The target is a MIP18 family-like domain-containing protein.

Target sequence: MLEVLGNVYDPEIPIDIVNLGLIYGIDIKGGNVRITMTMTAPGCPASTQIAGESKILVEEIPGVENVEIEIVWDPPWDPSKMSDDAQQSMGIF

Starting nanobody, numbered sequentially along the chain: QVQLQESGGGLEQPGGSLRLSCATSGVSSIDYVNGWYRQAPGKQRELVATFLSEDKIRYADFVEGRFTISRDNAKNTVYLQMNGLRPEDTAVYYCHAFAVDSRTGRLYDYWGQGTQVTVSS

All structures and binding effects described here are computed predictions, and none has been measured.

## Design 1

The nanobody mutations V33Y, A99D and L107K together rank far worse than the starting sequence. Originally, Val33 in CDR1 rests against the target's Thr48, while Leu107 in CDR3 nestles among target Ala51, Lys55 and Ile69. The mutant cannot be placed reliably on the target. A lysine facing Lys55 could be repelled, but bulk at 33 or charge at 99 might also be responsible.

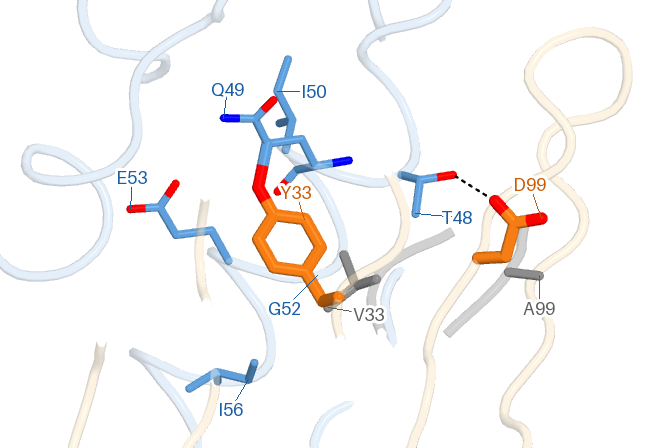
V33Y and A99D near target Thr48, Gln49 and Glu53, with old side chains gray, new ones orange and target residues blue. Throughout, dashed lines are the polar contacts of just the one model drawn; the discussion ignores those that don't recur across predictions.

## Design 2

D31H, in CDR1, is predicted to be harmless but brings no gain, so the starting sequence remains the working design. Aspartate only grazes target Pro45 and Thr48, and histidine grazes just Thr48, as suits a peripheral position. Elsewhere, the salt bridge from nanobody Arg106 to target Glu68 disappears without evident cost.

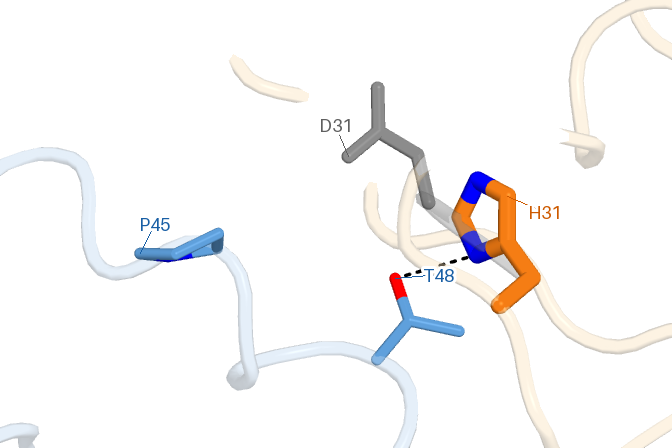
D31H with target Pro45 and Thr48.

## Design 3

Combining V33A, A99M and L107Y scores below the working design. Alanine offers less surface to target Thr48 than valine did, methionine enlarges a residue that only brushed Thr48, and tyrosine puts a broad ring where leucine fitted between a target helix and strand. Any of these could spoil the fit, and no dependable binding geometry emerges to distinguish them.

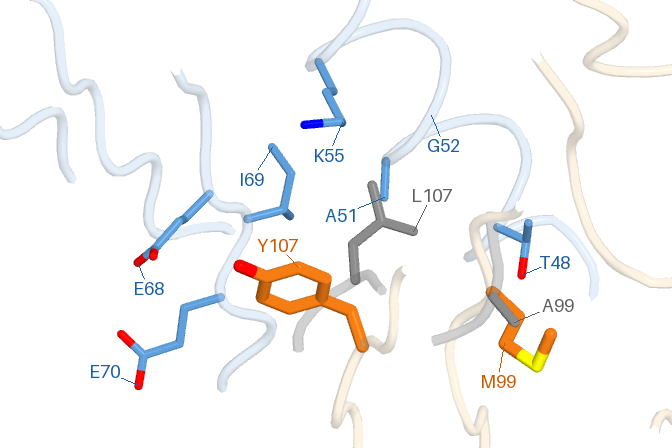
L107Y and A99M with target residues including Thr48, Ala51, Lys55 and Ile69.

## Design 4

I30S, Y32P and V100D rank about level with the working design and are not kept. In CDR3, Val100 touched target Thr48 and Ile71 and made a backbone hydrogen bond to Thr48, whereas aspartate holds no lasting contact. CDR1 now engages Thr48 instead, with hydrogen bonds from Ser30 and Asp31 and packing from Pro32. Nanobody Tyr37 also gains a hydrogen bond to target Glu59, so gains and losses may cancel.

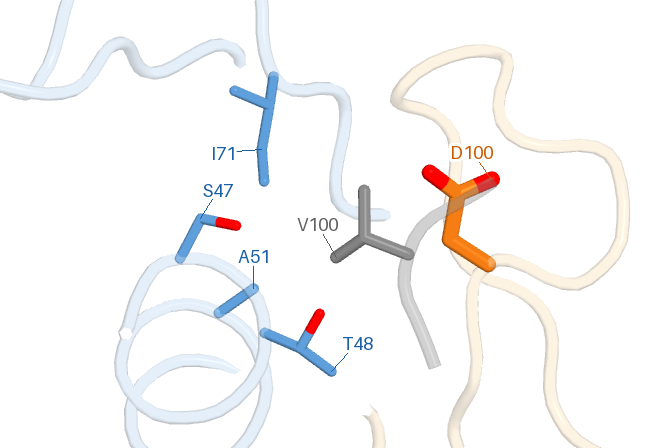
V100D with target Ser47, Thr48, Ala51 and Ile71.

## Design 5

The set R58I, F98E and V100T is computed to be unfavorable. Arg58 in CDR2 had paired with target Glu60, and Phe98 in CDR3 had covered Gly52, Lys55 and Ile56 on the target helix. The mutant's placement is too uncertain to read new contacts. Glutamate seems a poor match for that largely nonpolar patch, though the lost charge pair and the more polar residue at 100 could contribute.

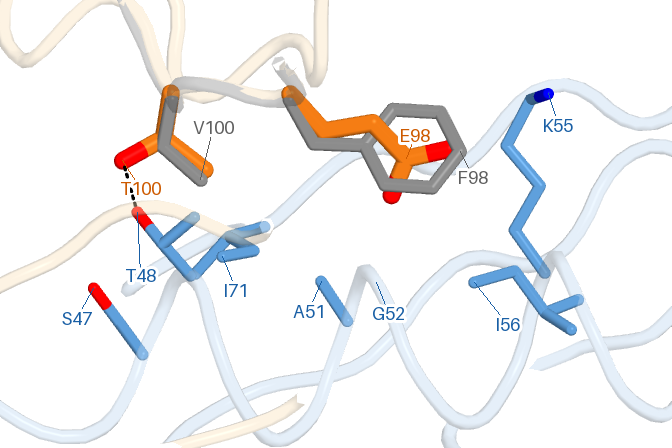
F98E and V100T with target residues including Thr48, Gly52, Lys55 and Ile56.

## Design 6

Together, I30D, A99H and D109S are predicted to destabilize the complex greatly. Ile30 had no persistent target contact and Ala99 hardly any, but Asp109 in CDR3 formed a salt bridge with target Lys55. Serine cannot supply that charge, which is one plausible cause. With three mutations and no trustworthy model of the complex, the blame stays unassigned.

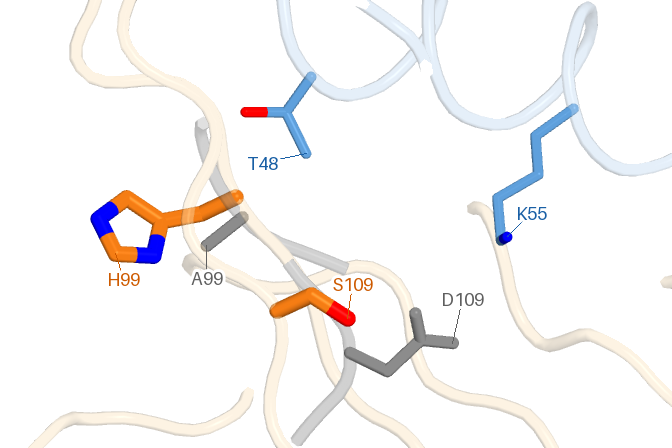
A99H and D109S with target Thr48 and Lys55.

## Design 7

K56S leaves the ranking essentially unchanged and is set aside. Lys56 in CDR2 lay against target Glu53 and formed a salt bridge with it, while serine makes no stable contact. The pairing of nanobody Arg106 with target Glu68 also lapses. Exposed salt bridges often contribute little because water solvates the separated charges well, which may apply here.

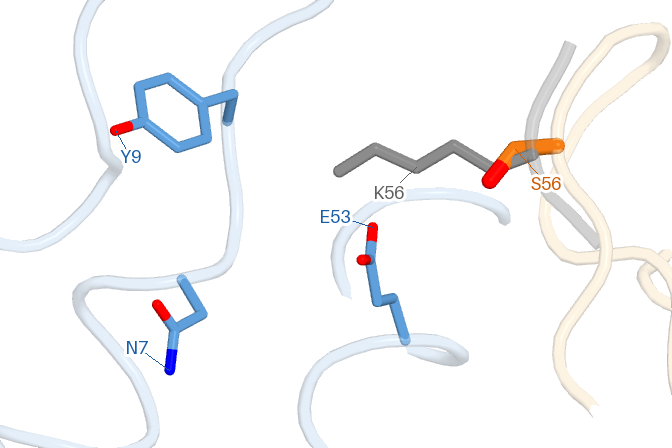
K56S with target Asn7, Tyr9 and Glu53.

## Design 8

Y108L, in CDR3, ranks better and becomes the working design. Neither tyrosine nor leucine makes sustained contact with the target, so the contacts do not explain the gain. The position lies between nanobody Leu107 and Asp109, which both engage the target, and an effect on loop shape is conceivable.

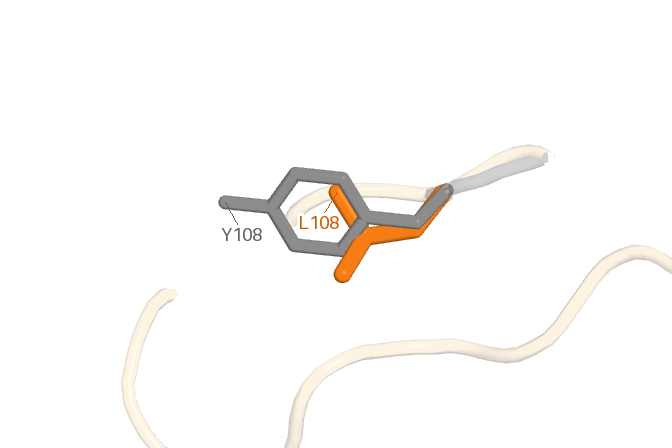
Y108L, with no target residue close enough to be shown.

## Design 9

Added to the new working design, D55V is computed to be neutral and is not retained. This CDR2 position has no regular contact with the target as either aspartate or valine. Trading charge for hydrophobic surface apparently achieves little when there is nothing to bury it against.

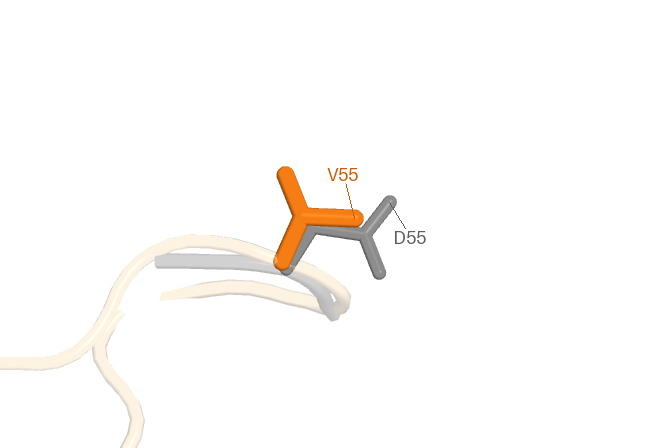
D55V, with no target residue near enough to appear.

## Design 10

E54I, R58I and G105F score about the same as the working design, which stays in place. Position 54 remains out of contact, and Ile58 gives up the salt bridge to target Glu60, only skimming Ile56. In CDR3, Phe105 keeps glycine's main-chain hydrogen bond to target Ile71 and adds packing against Ile71 and Trp73. The ring may compensate for the lost charge pair, or both may matter little.

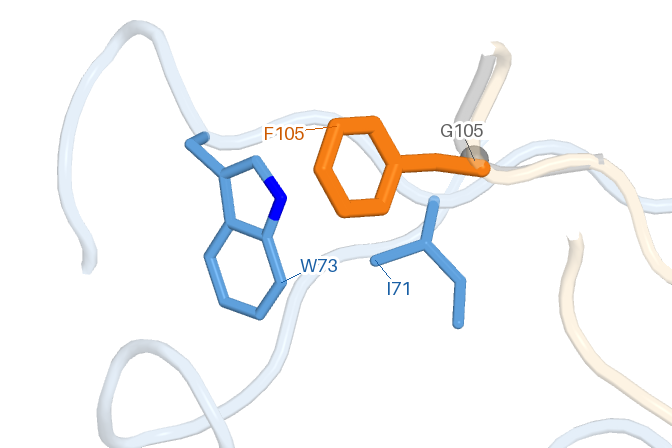
G105F with target Ile71 and Trp73.

## Design 11

D31S, R58K and G105V prove strongly unfavorable in the prediction, and no credible bound arrangement is found. Asp31 had only brushed target Thr48. Lysine preserves the charge Arg58 presented to target Glu60, though with different reach and geometry. Since phenylalanine was tolerated at 105, size alone is an unlikely explanation. Valine's branching next to the backbone might disturb the hydrogen bond to target Ile71, but this is not tested separately.

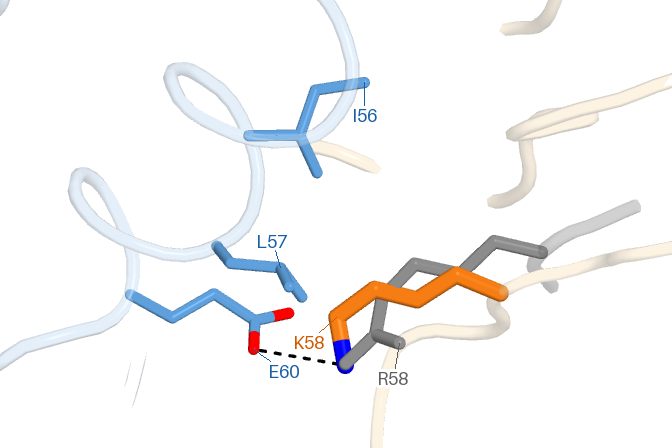
R58K with target Ile56, Leu57 and Glu60.

## Design 12

With S28P, F98L and V100I, the nanobody scores above the working design, and all three mutations are carried forward. Leu98 retains phenylalanine's contacts with target Gly52 and Lys55 but leaves Ile56, which nanobody Thr50 now touches. Ile100 lies against target Ser47 and Thr48, where valine met Thr48 and Ile71. Position 28 stays out of contact, though proline may stiffen CDR1. A better aliphatic fit along the helix is plausible, but no single mutation can be credited.

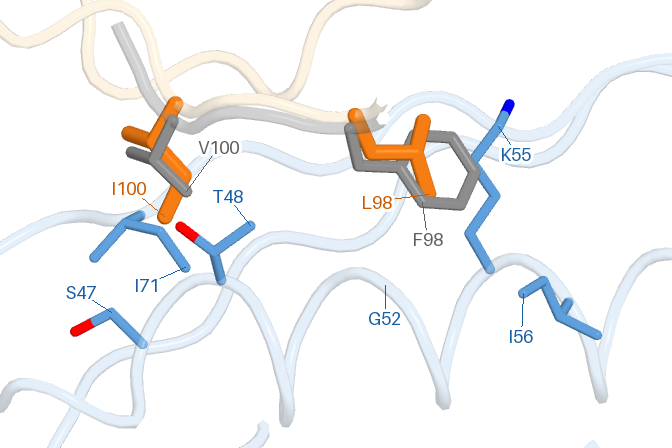
F98L and V100I with target Ser47, Thr48, Gly52, Lys55, Ile56 and Ile71.

## Design 13

On its own, L107N is predicted to be harmful. Asparagine keeps the main-chain hydrogen bond to target Ile69, still touches that residue and even adds a hydrogen bond to its backbone. However, it loses leucine's packing against target Ala51 and Lys55, and nanobody Ile100 shifts toward Ala51 and Ile71. The extra polar bond apparently cannot repay the loss of nonpolar filling between helix and strand.

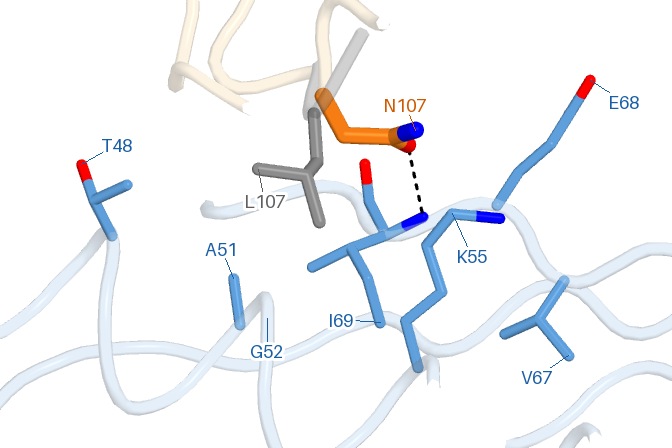
L107N with target residues including Ala51, Lys55 and Ile69.

## Design 14

The combination L52A, L98F and G105R ranks far worse than the working design. In CDR2, Leu52 had leaned on target Glu53; alanine meets Gln49 instead, and nanobody Lys56 also moves its packing from Glu53 to Gln49. Phe98 regains target Ile56, while Arg105 keeps the backbone bond to Ile71 and lies against Ile71 and Trp73. These added contacts do not rescue the design. The shift in CDR2 or the reversal at 98 may be costly, but neither is isolated.

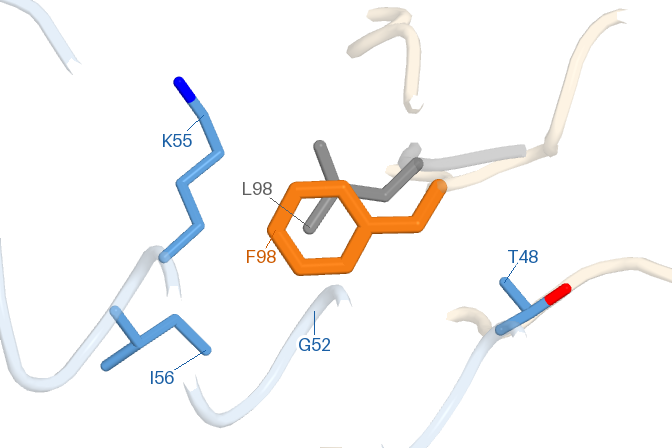
L98F with target Thr48, Gly52, Lys55 and Ile56.

## Design 15

S29P, Y32Q and A99V are jointly predicted to stabilize the complex, giving a new working design. Position 29 has no lasting target contact before or after, Gln32 skims target Thr48 as tyrosine did, and Val99 loses alanine's faint touch on it. The contacts therefore leave the gain unexplained. Proline and valine both restrict backbone motion and might help hold the loops in a suitable shape.

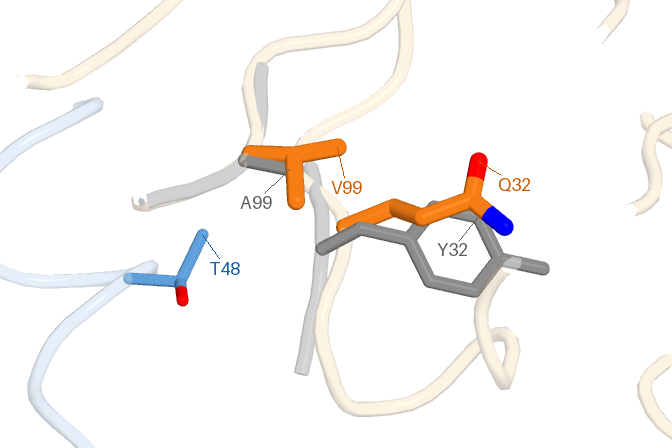
Y32Q and A99V with target Thr48.

## Design 16

The single mutation D109T scores below the working design and is dropped. Aspartate formed a salt bridge with target Lys55, which uncharged threonine hardly reaches. This suggests that the charge matters, in keeping with the poor result of the design containing D109S. Nanobody Leu98 and Leu107 both flank Lys55 and may strengthen the pairing by shielding it from water.

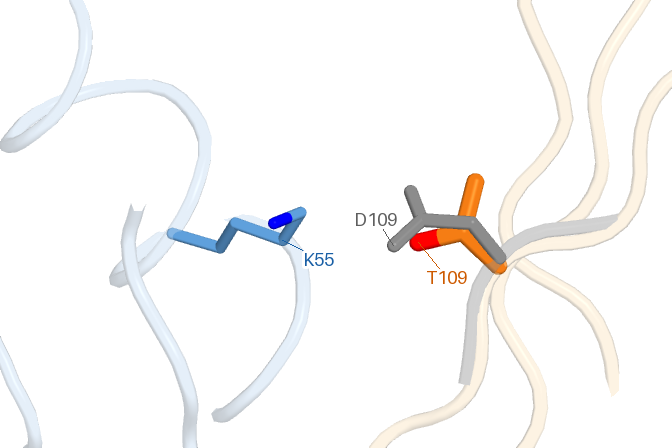
D109T with target Lys55.

## The resulting nanobody

Design 15 is the best overall, carrying S28P, S29P, Y32Q, F98L, A99V, V100I and Y108L. It ranks far better than the start, and its interface is predicted with moderate confidence.

Final sequence: QVQLQESGGGLEQPGGSLRLSCATSGVPPIDQVNGWYRQAPGKQRELVATFLSEDKIRYADFVEGRFTISRDNAKNTVYLQMNGLRPEDTAVYYCHALVIDSRTGRLLDYWGQGTQVTVSS

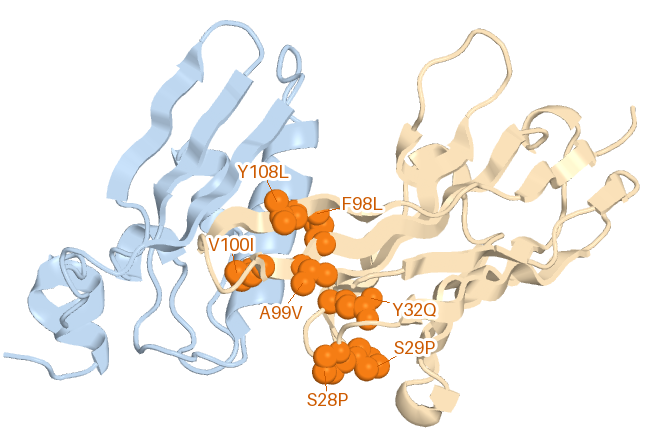
The final complex, with the target pale blue, the nanobody pale orange and side chains that differ from the start as orange spheres.

## What the predictions favor

The modelled interface centers on CDR3, which spans a target helix and the neighboring strand. The clearest preferences surround target Lys55: leucine at nanobody position 107, also contacting Ala51 and Ile69, and a negative charge at 109. Main-chain hydrogen bonds from 105 and 107 to target Ile71 and Ile69 hold the loop along the strand.

Along the helix, the best design uses aliphatic side chains, though their individual contributions are unresolved: Leu98 over target Gly52, Ile100 and Val33 at Thr48, Leu52 at Glu53 and framework Leu47 at Ile56. The salt bridges from nanobody Lys56 and Arg58 appear more negotiable. Residues with little or no contact also merit attention, since Leu108 helps by itself, and Pro28, Pro29, Gln32 and Val99 arrive in improved designs.

The predictions argue against a polar replacement for Leu107 or removing the charge at 109. With less certainty, because they appear only in combinations, they also discourage resizing Val33, shrinking Leu52, glutamate at 98, long or polar side chains at 99, and valine or arginine at 105.